Researcher: A tyrosine on a helix sits amid the site on our target, a DUF4296 domain-containing protein from Flavobacterium.

The target is: MKKIFAFVVLFFAFTMNSFAQQEEVREEIALLAKSDAKEITEYLELGDTELSDFYRLFYYKHDELSKSTNEERKAVISKSVKASIEASITPDKLKKLNTNPKLFKKLTH

The starting antibody Fv is: VH: QVQLLQSGAELVRPGASVTLSCKASGYNFEFYTIHWVKQTPVRGLDWIGAFFPLFDVTASNQKVKGRAILTADKSSSTAYMELRSLTSEDSAVYYCTRETEPRQLTVWGTGTTVTVSS VL: DVLMTQTPLSLPVSLGGQASISCRSSQSVYHKYKGNQLEWYLQKPGQSPKLLIYKASNRYSGVPDRFSGSGSGTDFTLKISRVETEDLGVYYCFQNLHKPLTFGGGTKLEIK

Backbone model:
């Protein structure tokens, strides 16, 4: 009885630790996405609507990259993010972003 | 366990304002967007807007622009919606709901009934 | 605003029968990379809404497989096989691609 009860307690403690690790990973992804979204919106002088939309795009980027196991998948993700950025801003903002290829590469990778 | 506890029923007069509260527990409030949704028998569910604590930004339905003010107090993990210039059209149940990434409304409060009566 | 039109408004069904609810949007809710940004919610009597289906066809955790979603772009369907008393309530479709976010008008599922 005491040994079985102790085993059950250890099993639940293990599963609770796994849930804590998953939440920690989600929060890390959110902070990375926040950083990217703030960078592009501040650089391009965009508003709160764009900030929120770009956060969702960069959350998708970092989440998918964290789950990707090969470089071909990562390249597909980067191309899709780049296409989404280009479709989300005006031509003059895109021209400005292209003058900073280091930032543009950082945002897409 | 994730919970959203909403404030109690409100009876208010036309032209007045009301502030509804939504206290979150069981998660890190800063990382999740809170949405507000209105419900009436005639129109069903109507999205009012959202507040994202991570950026302190809001988005609102244009239909309530300037009348619905969405805020939060991070130290108490509480979201607020102030509705101004109330009319009988504002009589409804108001829900707060937490989004999970991607945008899925997975946690809902119990709702606050607002009755606007002359 | 994207108008979400649900039919029927009221759906009486026999226990163990099948229900089918249509949702049509005035604009496409399909995103090239995110897929169909359409969800289904159930509000049981006296309860808050609960998520059933996301991305048009994916069941949320804990949702029985007798619930299935289908469709793309502007035309979507929720099907419920072997309807049980626990399925009673109002079903709402919801689009989360275009601002403002919009719900359908609801479909009340009732037992005959």
């Amino acid at each position: 009885m005491k040994k079985i009860f102790a085993f059950v307690v250890l099993f639940f403690a293990f599963t609770m630790n796994s849930f804590a690790q998953q939440e920690e990973v989600r929060e890390e992804i959110a902070l990375l996405a926040k950083s990217d979204a703030k960078e592009i919106t501040e650089y391009l002088e965009l508003g709160d609507t764009e900030l929120s939309d770009f956060y969702r795009l960069f959350y998708y980027k970092h989440d998918e990259l964290s789950k990707s196991t090969n470089e071909e998948r990562k390249a597909v993700i980067s191309k899709s993010v780049k296409a989404s950025i280009e479709a989300s801003i005006t031509p003059d903002k895109l021209k400005k972003l292209n003058t900073n290829p280091k930032l543009f590469k950082k945002l897409t990778h | 366990q994730v919970q959203l506890l909403q404030s109690g029923a409100e009876l208010v007069r036309p032209g007045a304002s009301v502030t509804l509260s939504c206290k979150a527990s069981g998660y890190n409030f800063e990382f999740y967007t809170i949405h507000w949704v209105k419900q009436t028998p005639v129109r069903g569910l109507d999205w009012i807007g959202a507040f994202f604590p991570l950026f302190d930004v809001t988005a609102s339905n244009q239909k309530v622009k300037g009348r619905a003010i969405l805020t939060a107090d991070k130290s108490s993990s509480t979201a607020y919606m102030e509705l101004r210039s109330l009319t009988s059209e504002d009589s409804a149940v108001y829900y707060c709901t937490r989004e999970t990434e991607p945008r899925q409304l997975t946690v809902w409060g119990t709702g606050t009934t607002v009755t606007v009566s002359s | 605003d994207v108008l979400m039109t649900q039919t029927p408004l009221s759906l009486p069904v026999s226990l163990g029968g099948q229900a089918s609810i249509s949702c049509r949007s005035s604009q496409s809710v399909y995103h090239k990379y995110k897929g169909n940004q359409l969800e289904w919610y159930l509000q049981k009597p006296g309860q808050s809404p609960k998520l059933l289906i996301y991305k048009a066809s994916n069941r949320y955790s804990g949702v029985p497989d007798r619930f299935s979603g289908s469709g793309s772009g502007t035309d979507f369907t929720l099907k419920i096989s072997r309807v049980e008393t626990e399925d009673l309530g109002v079903y709402y479709c919801f689009q989360n691609l275009h601002k403002p976010l919009t719900f359908g008008g609801g479909t009340k599922l009732e037992i005959k």

Modeller: That tyrosine is Y55, contacted by VH F52, L54 and F55. Binder residues take a VH or VL label, numbered sequentially along each chain; unlabelled ones are the target's. All structures and binding changes here are computed, with no measurement to confirm them.

Researcher: True or false: with VH V57→I, the binder no longer binds as well.

Modeller: False; predicted binding improves, making this candidate the baseline. Both side chains rest against D48 from CDR-H2, and isoleucine's extra carbon may fill the space better. Elsewhere, VH E101 leaves Y59.

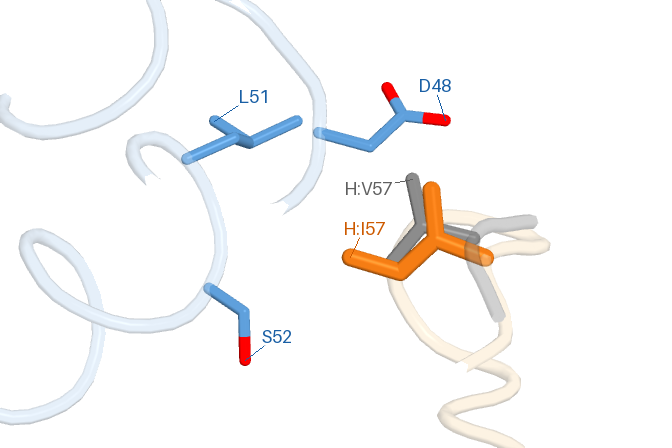
VH V57→I, old side chain gray and new orange, with target D48, L51 and S52 in blue. In every panel, a dashed line is a polar contact in that particular model; some don't hold up in repeat predictions, and the text doesn't count them.

Researcher: Would VH R103→E / VL K99→R make binding worse or better?

Modeller: Worse, in the prediction. Both original residues form salt bridges with D53, and both bridges go. VH E103 pairs with R56, but VH E99 loses that partner, and VL R99 brings positive charge near it. The charge trade appears unfavorable overall.

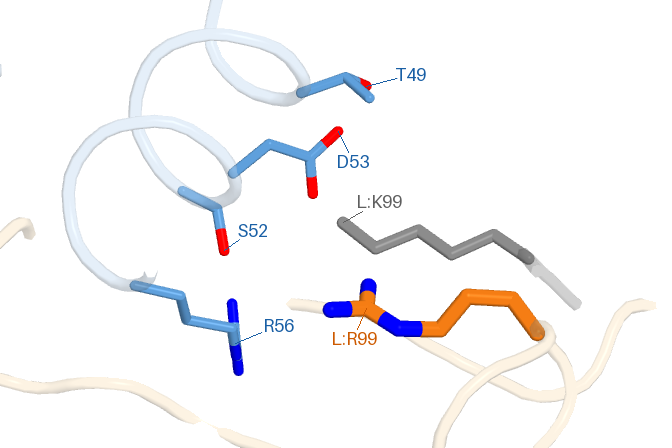
VL K99→R with target T49, S52, D53 and R56.

Researcher: How does VH I57→R alter recognition?

Modeller: Predicted recognition worsens greatly. Arginine might seem a natural partner for D48, which isoleucine lies against, but no reliable pose emerges. A long, charged side chain may fit poorly here.

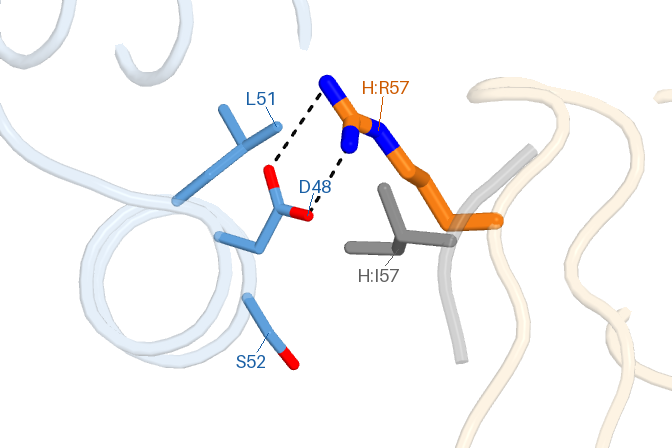
VH I57→R with target D48, L51 and S52.

Researcher: Is VH F52→V / L54→E / F55→W an upgrade or a downgrade?

Modeller: A large predicted downgrade, with the binder's placement uncertain. The original trio surrounds Y55 and also reaches K34, K38 and L51. Shrinking one, charging another and enlarging the third probably disrupts that hydrophobic fit, though no swap is isolated.

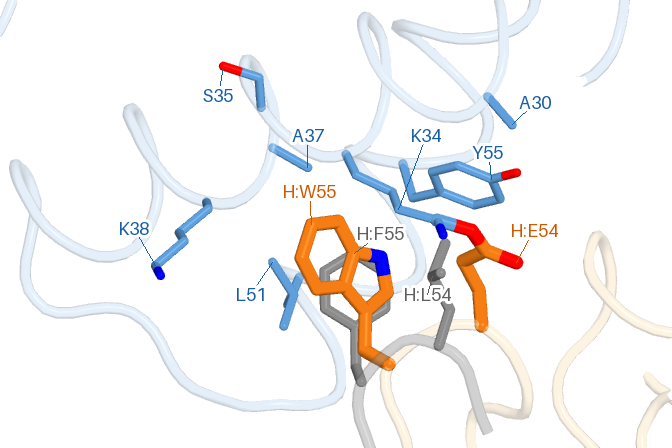
VH L54→E / F55→W with target K34, K38, L51 and Y55.

Researcher: Sort VH I57→F / E99→Q / R103→Y: stronger binder, weaker binder or no change.

Modeller: Much weaker, as computed, with no trustworthy pose. The swaps remove the charges pairing VH E99 with R56 and VH R103 with D53, and put a bulky ring where isoleucine meets D48. Any of these could contribute.

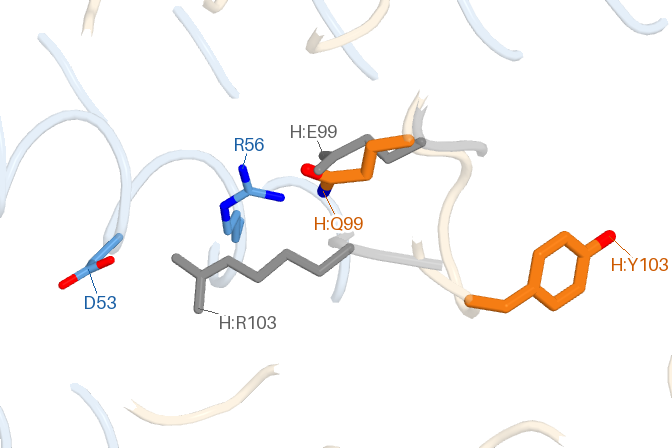
VH E99→Q / R103→Y laid onto the earlier pose, with target D53 and R56.

Researcher: True or false: VH F52→Y / VL Y33→F binds less well than the baseline.

Modeller: True, far less well in the model, which cannot settle the complex. One swap adds a hydroxyl to a ring against Y55; the other removes one from a ring against S80. Burying a polar group might be costly, but the contacts leave the cause open.

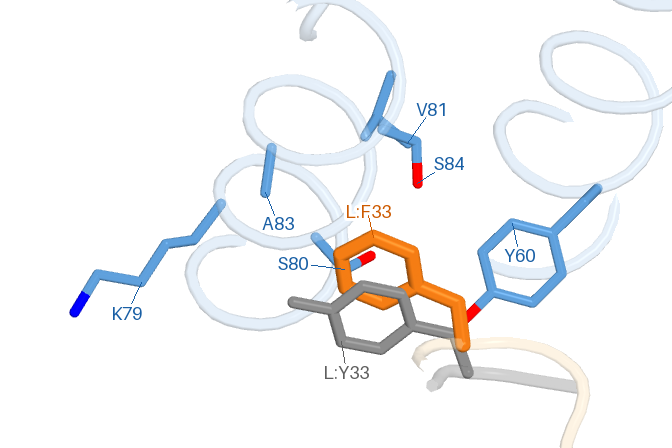
VL Y33→F laid onto the earlier pose, with target S80, A83 and S84.

Researcher: Hypothetically, would VH L54→A / E99→W / R103→G bind worse or better?

Modeller: Worse, by prediction, and in a different pose. VH A54 still touches Y55 and makes a backbone hydrogen bond with K34. Neither new CDR-H3 residue holds a steady contact, so the lost salt bridges to R56 and D53 plausibly matter.

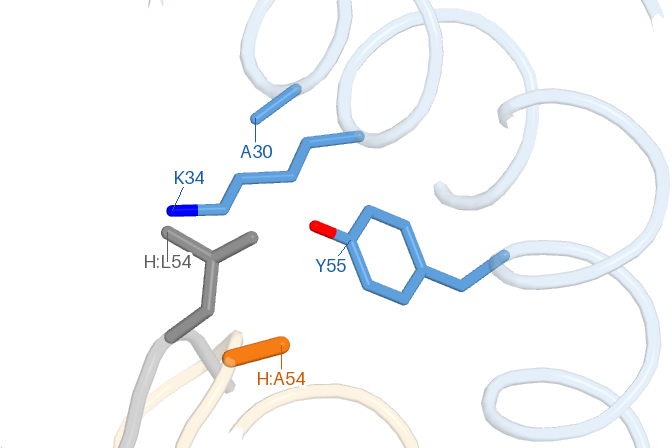
VH L54→A with target A30, K34 and Y55.

Researcher: What does VH P102→M do to recognition?

Modeller: Modelled recognition is about unchanged, so the baseline stays. Proline leans on R56, whereas methionine finds no lasting partner. The pose shifts, bringing VH E101 against Y59 and VL Y33 against S84, which may compensate.

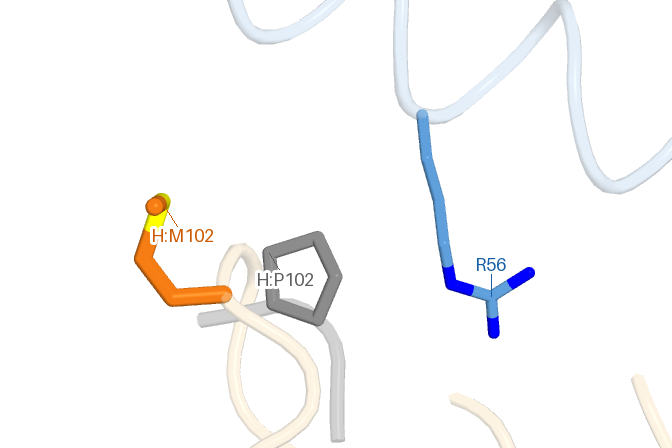
VH P102→M with target R56.

Researcher: For binding, is VH E101→M / VL Y60→F an upgrade or a downgrade?

Modeller: A predicted upgrade, and both swaps carry forward. The glutamate has no stable contact, while methionine lies against R56 and Y59; its flexible, nonpolar chain plausibly suits an arginine stem and an aromatic ring. VL F60 only grazes E23, where tyrosine has no steady partner. With a shift in pose, E24 gains a hydrogen bond from VH Y32 and a salt bridge from VH R98, so the credit cannot be assigned.

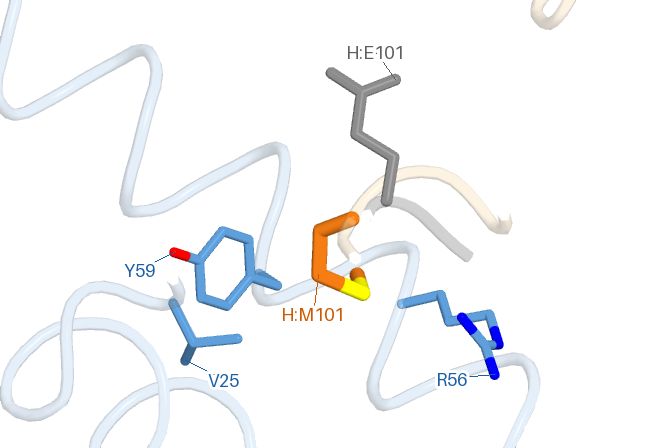
VH E101→M with target V25, R56 and Y59, the old binder laid onto the new pose.

Researcher: Which bin takes VH T100→N: stronger, weaker or no change?

Modeller: Essentially no change in predicted binding, and threonine stays. It sits against E23, while asparagine just brushes Q22 and E23, suggesting that this contact contributes little.

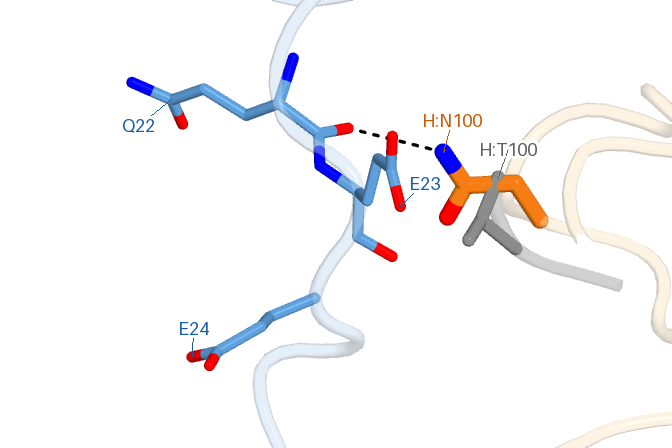
VH T100→N with target Q22, E23 and E24.

Researcher: True or false: VH N28→T / T33→I / P102→S falls short of the baseline.

Modeller: False; it is predicted to bind better and becomes the baseline. The swapped residues hardly explain it: VH 28 loses its hydrogen bond to E27, VH 33 still skims R56, and VH 102 remains unengaged. The shifted pose may help, setting VH T100 against Q22, VH M101 against V25 and VH R103 against R56, although VH F31 leaves L31.

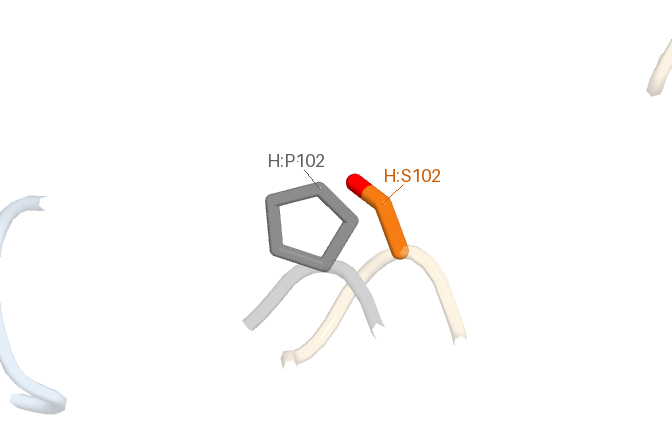
VH P102→S, with no target residue close enough to draw.

Researcher: Would VH T28→L / R103→K make this binder worse or better?

Modeller: Better, as modelled, and both swaps are kept. Leucine reaches E27, which threonine does not, perhaps using the glutamate's carbon stem. Lysine, like arginine, lies against R56 despite their shared charge. The pose moves, and VH F31 regains L31 and adds a backbone hydrogen bond to Y55. Either swap could be responsible.

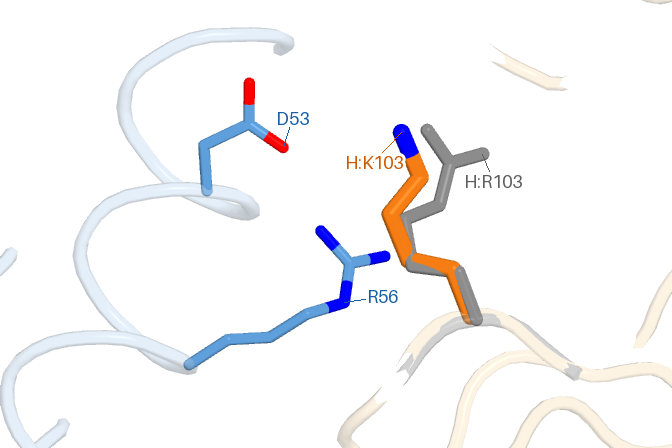
VH R103→K with target D53 and R56, the old binder laid onto the new pose.

Researcher: How does VH Y27→K / F31→Y / L54→K alter recognition?

Modeller: Computed recognition worsens sharply, leaving no dependable pose. VH Y27 scarcely meets E24, but VH F31 nestles among V25, E27, A30 and L31, where a hydroxyl may fit badly. Lysine also replaces a leucine touching K34 and Y55, inviting repulsion from K34.

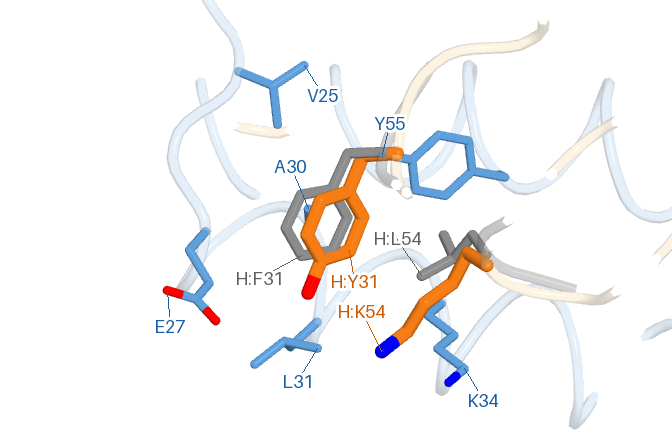
VH F31→Y / L54→K laid onto the earlier pose, with target V25, L31, K34 and Y55.

Researcher: Is the VH I57→K / S102→D candidate an upgrade or a downgrade?

Modeller: A steep predicted downgrade. Lysine keeps the contact with D48 and even adds a salt bridge, while VH 102 has no steady partner before or after. The contacts do not explain the drop, though it echoes arginine at VH 57. A new salt bridge guarantees nothing.

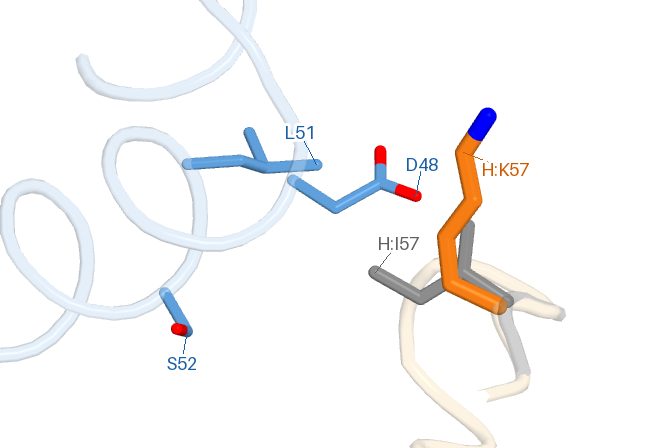
VH I57→K with target D48, L51 and S52.

Researcher: Sort VH E99→Q / VL K99→I: stronger, weaker or no change.

Modeller: Far weaker by prediction, with no convincing placement. Glutamine cannot keep glutamate's salt bridge to R56, and isoleucine's side chain cannot replace lysine's hydrogen bond to T49. Either loss could matter.

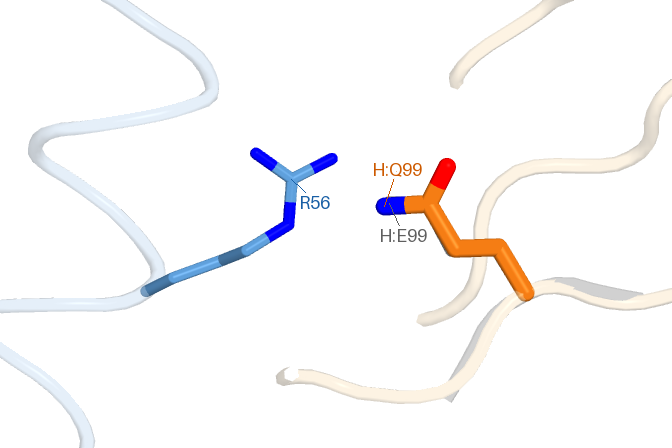
VH E99→Q laid onto the earlier pose, with target R56.

Researcher: True or false: with VH Y27→N / F55→L / R98→K, binding falls below the baseline.

Modeller: True, far below in the prediction. Leucine keeps K34, L51 and Y55 but misses K38. VH 98 loses its salt bridge to E24, and VH 27 its faint touch there. As the pose shifts, hydrogen bonds from VH F31 to Y55 and VH Y32 to E24 also go, so the damage looks distributed.

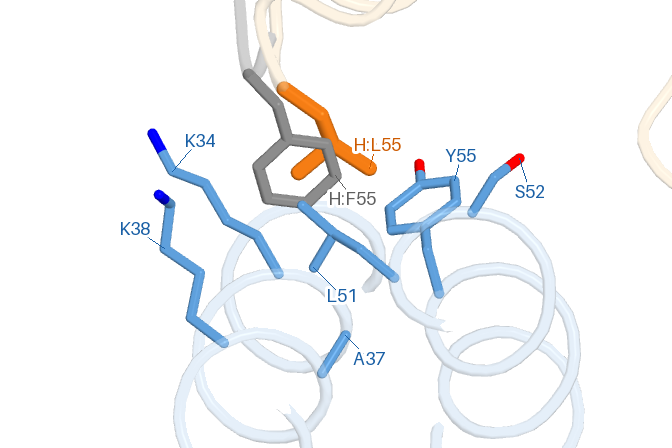
VH F55→L with target K34, K38, L51 and Y55.

Researcher: Would VH E99→G / VL S61→T bind worse or better?

Modeller: Much worse, as computed, with the pose unresolved. VL S61 has no regular contact, while glycine removes the side chain that pairs with R56. That loss is the likelier cause, though it is not isolated.

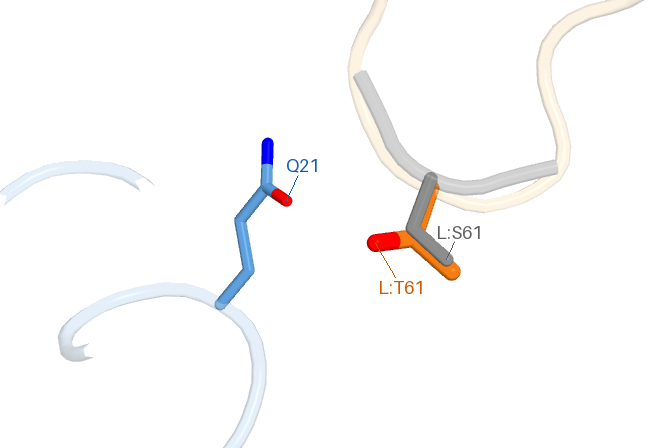
VL S61→T laid onto the earlier pose, with target Q21.

Researcher: Which candidate is best overall?

Modeller: The one carrying VH N28→L / T33→I / V57→I / E101→M / P102→S / R103→K / VL Y60→F. It is predicted to bind far better than the start, with a confidently modelled interface.

Its sequence is: VH: QVQLLQSGAELVRPGASVTLSCKASGYLFEFYIIHWVKQTPVRGLDWIGAFFPLFDITASNQKVKGRAILTADKSSSTAYMELRSLTSEDSAVYYCTRETMSKQLTVWGTGTTVTVSS VL: DVLMTQTPLSLPVSLGGQASISCRSSQSVYHKYKGNQLEWYLQKPGQSPKLLIYKASNRFSGVPDRFSGSGSGTDFTLKISRVETEDLGVYYCFQNLHKPLTFGGGTKLEIK

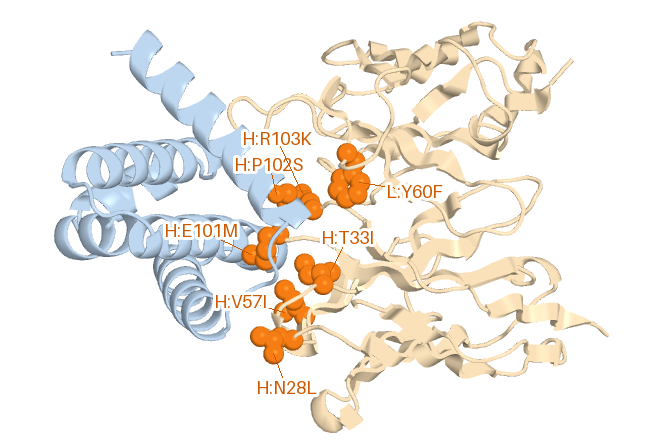
The final complex, target pale blue and binder pale orange, with side chains that differ from the start as orange spheres.

Researcher: What does this target want from a binder?

Modeller: The predictions favor a hydrophobic center: VH F52, L54 and F55 around Y55, VH F31 against A30 and L31, and VH M101 across V25, R56 and Y59. Aliphatic residues seem to suit even two acidic neighbors, with VH I57 on D48 and VH L28 on E27.

Around that center, they favor an acid at VH 99 for R56, VH R98 and Y32 as polar partners for E24, VL K99 hydrogen bonding to T49, and the VL Y33 ring on A83 and A87. VH 100 and 102 tolerate some variation.

They disfavor positive charge at VH 57, removing the VH 99 acid, and reshaping or charging the cluster around Y55. The last two lessons rest on combined swaps, so each position's share remains uncertain.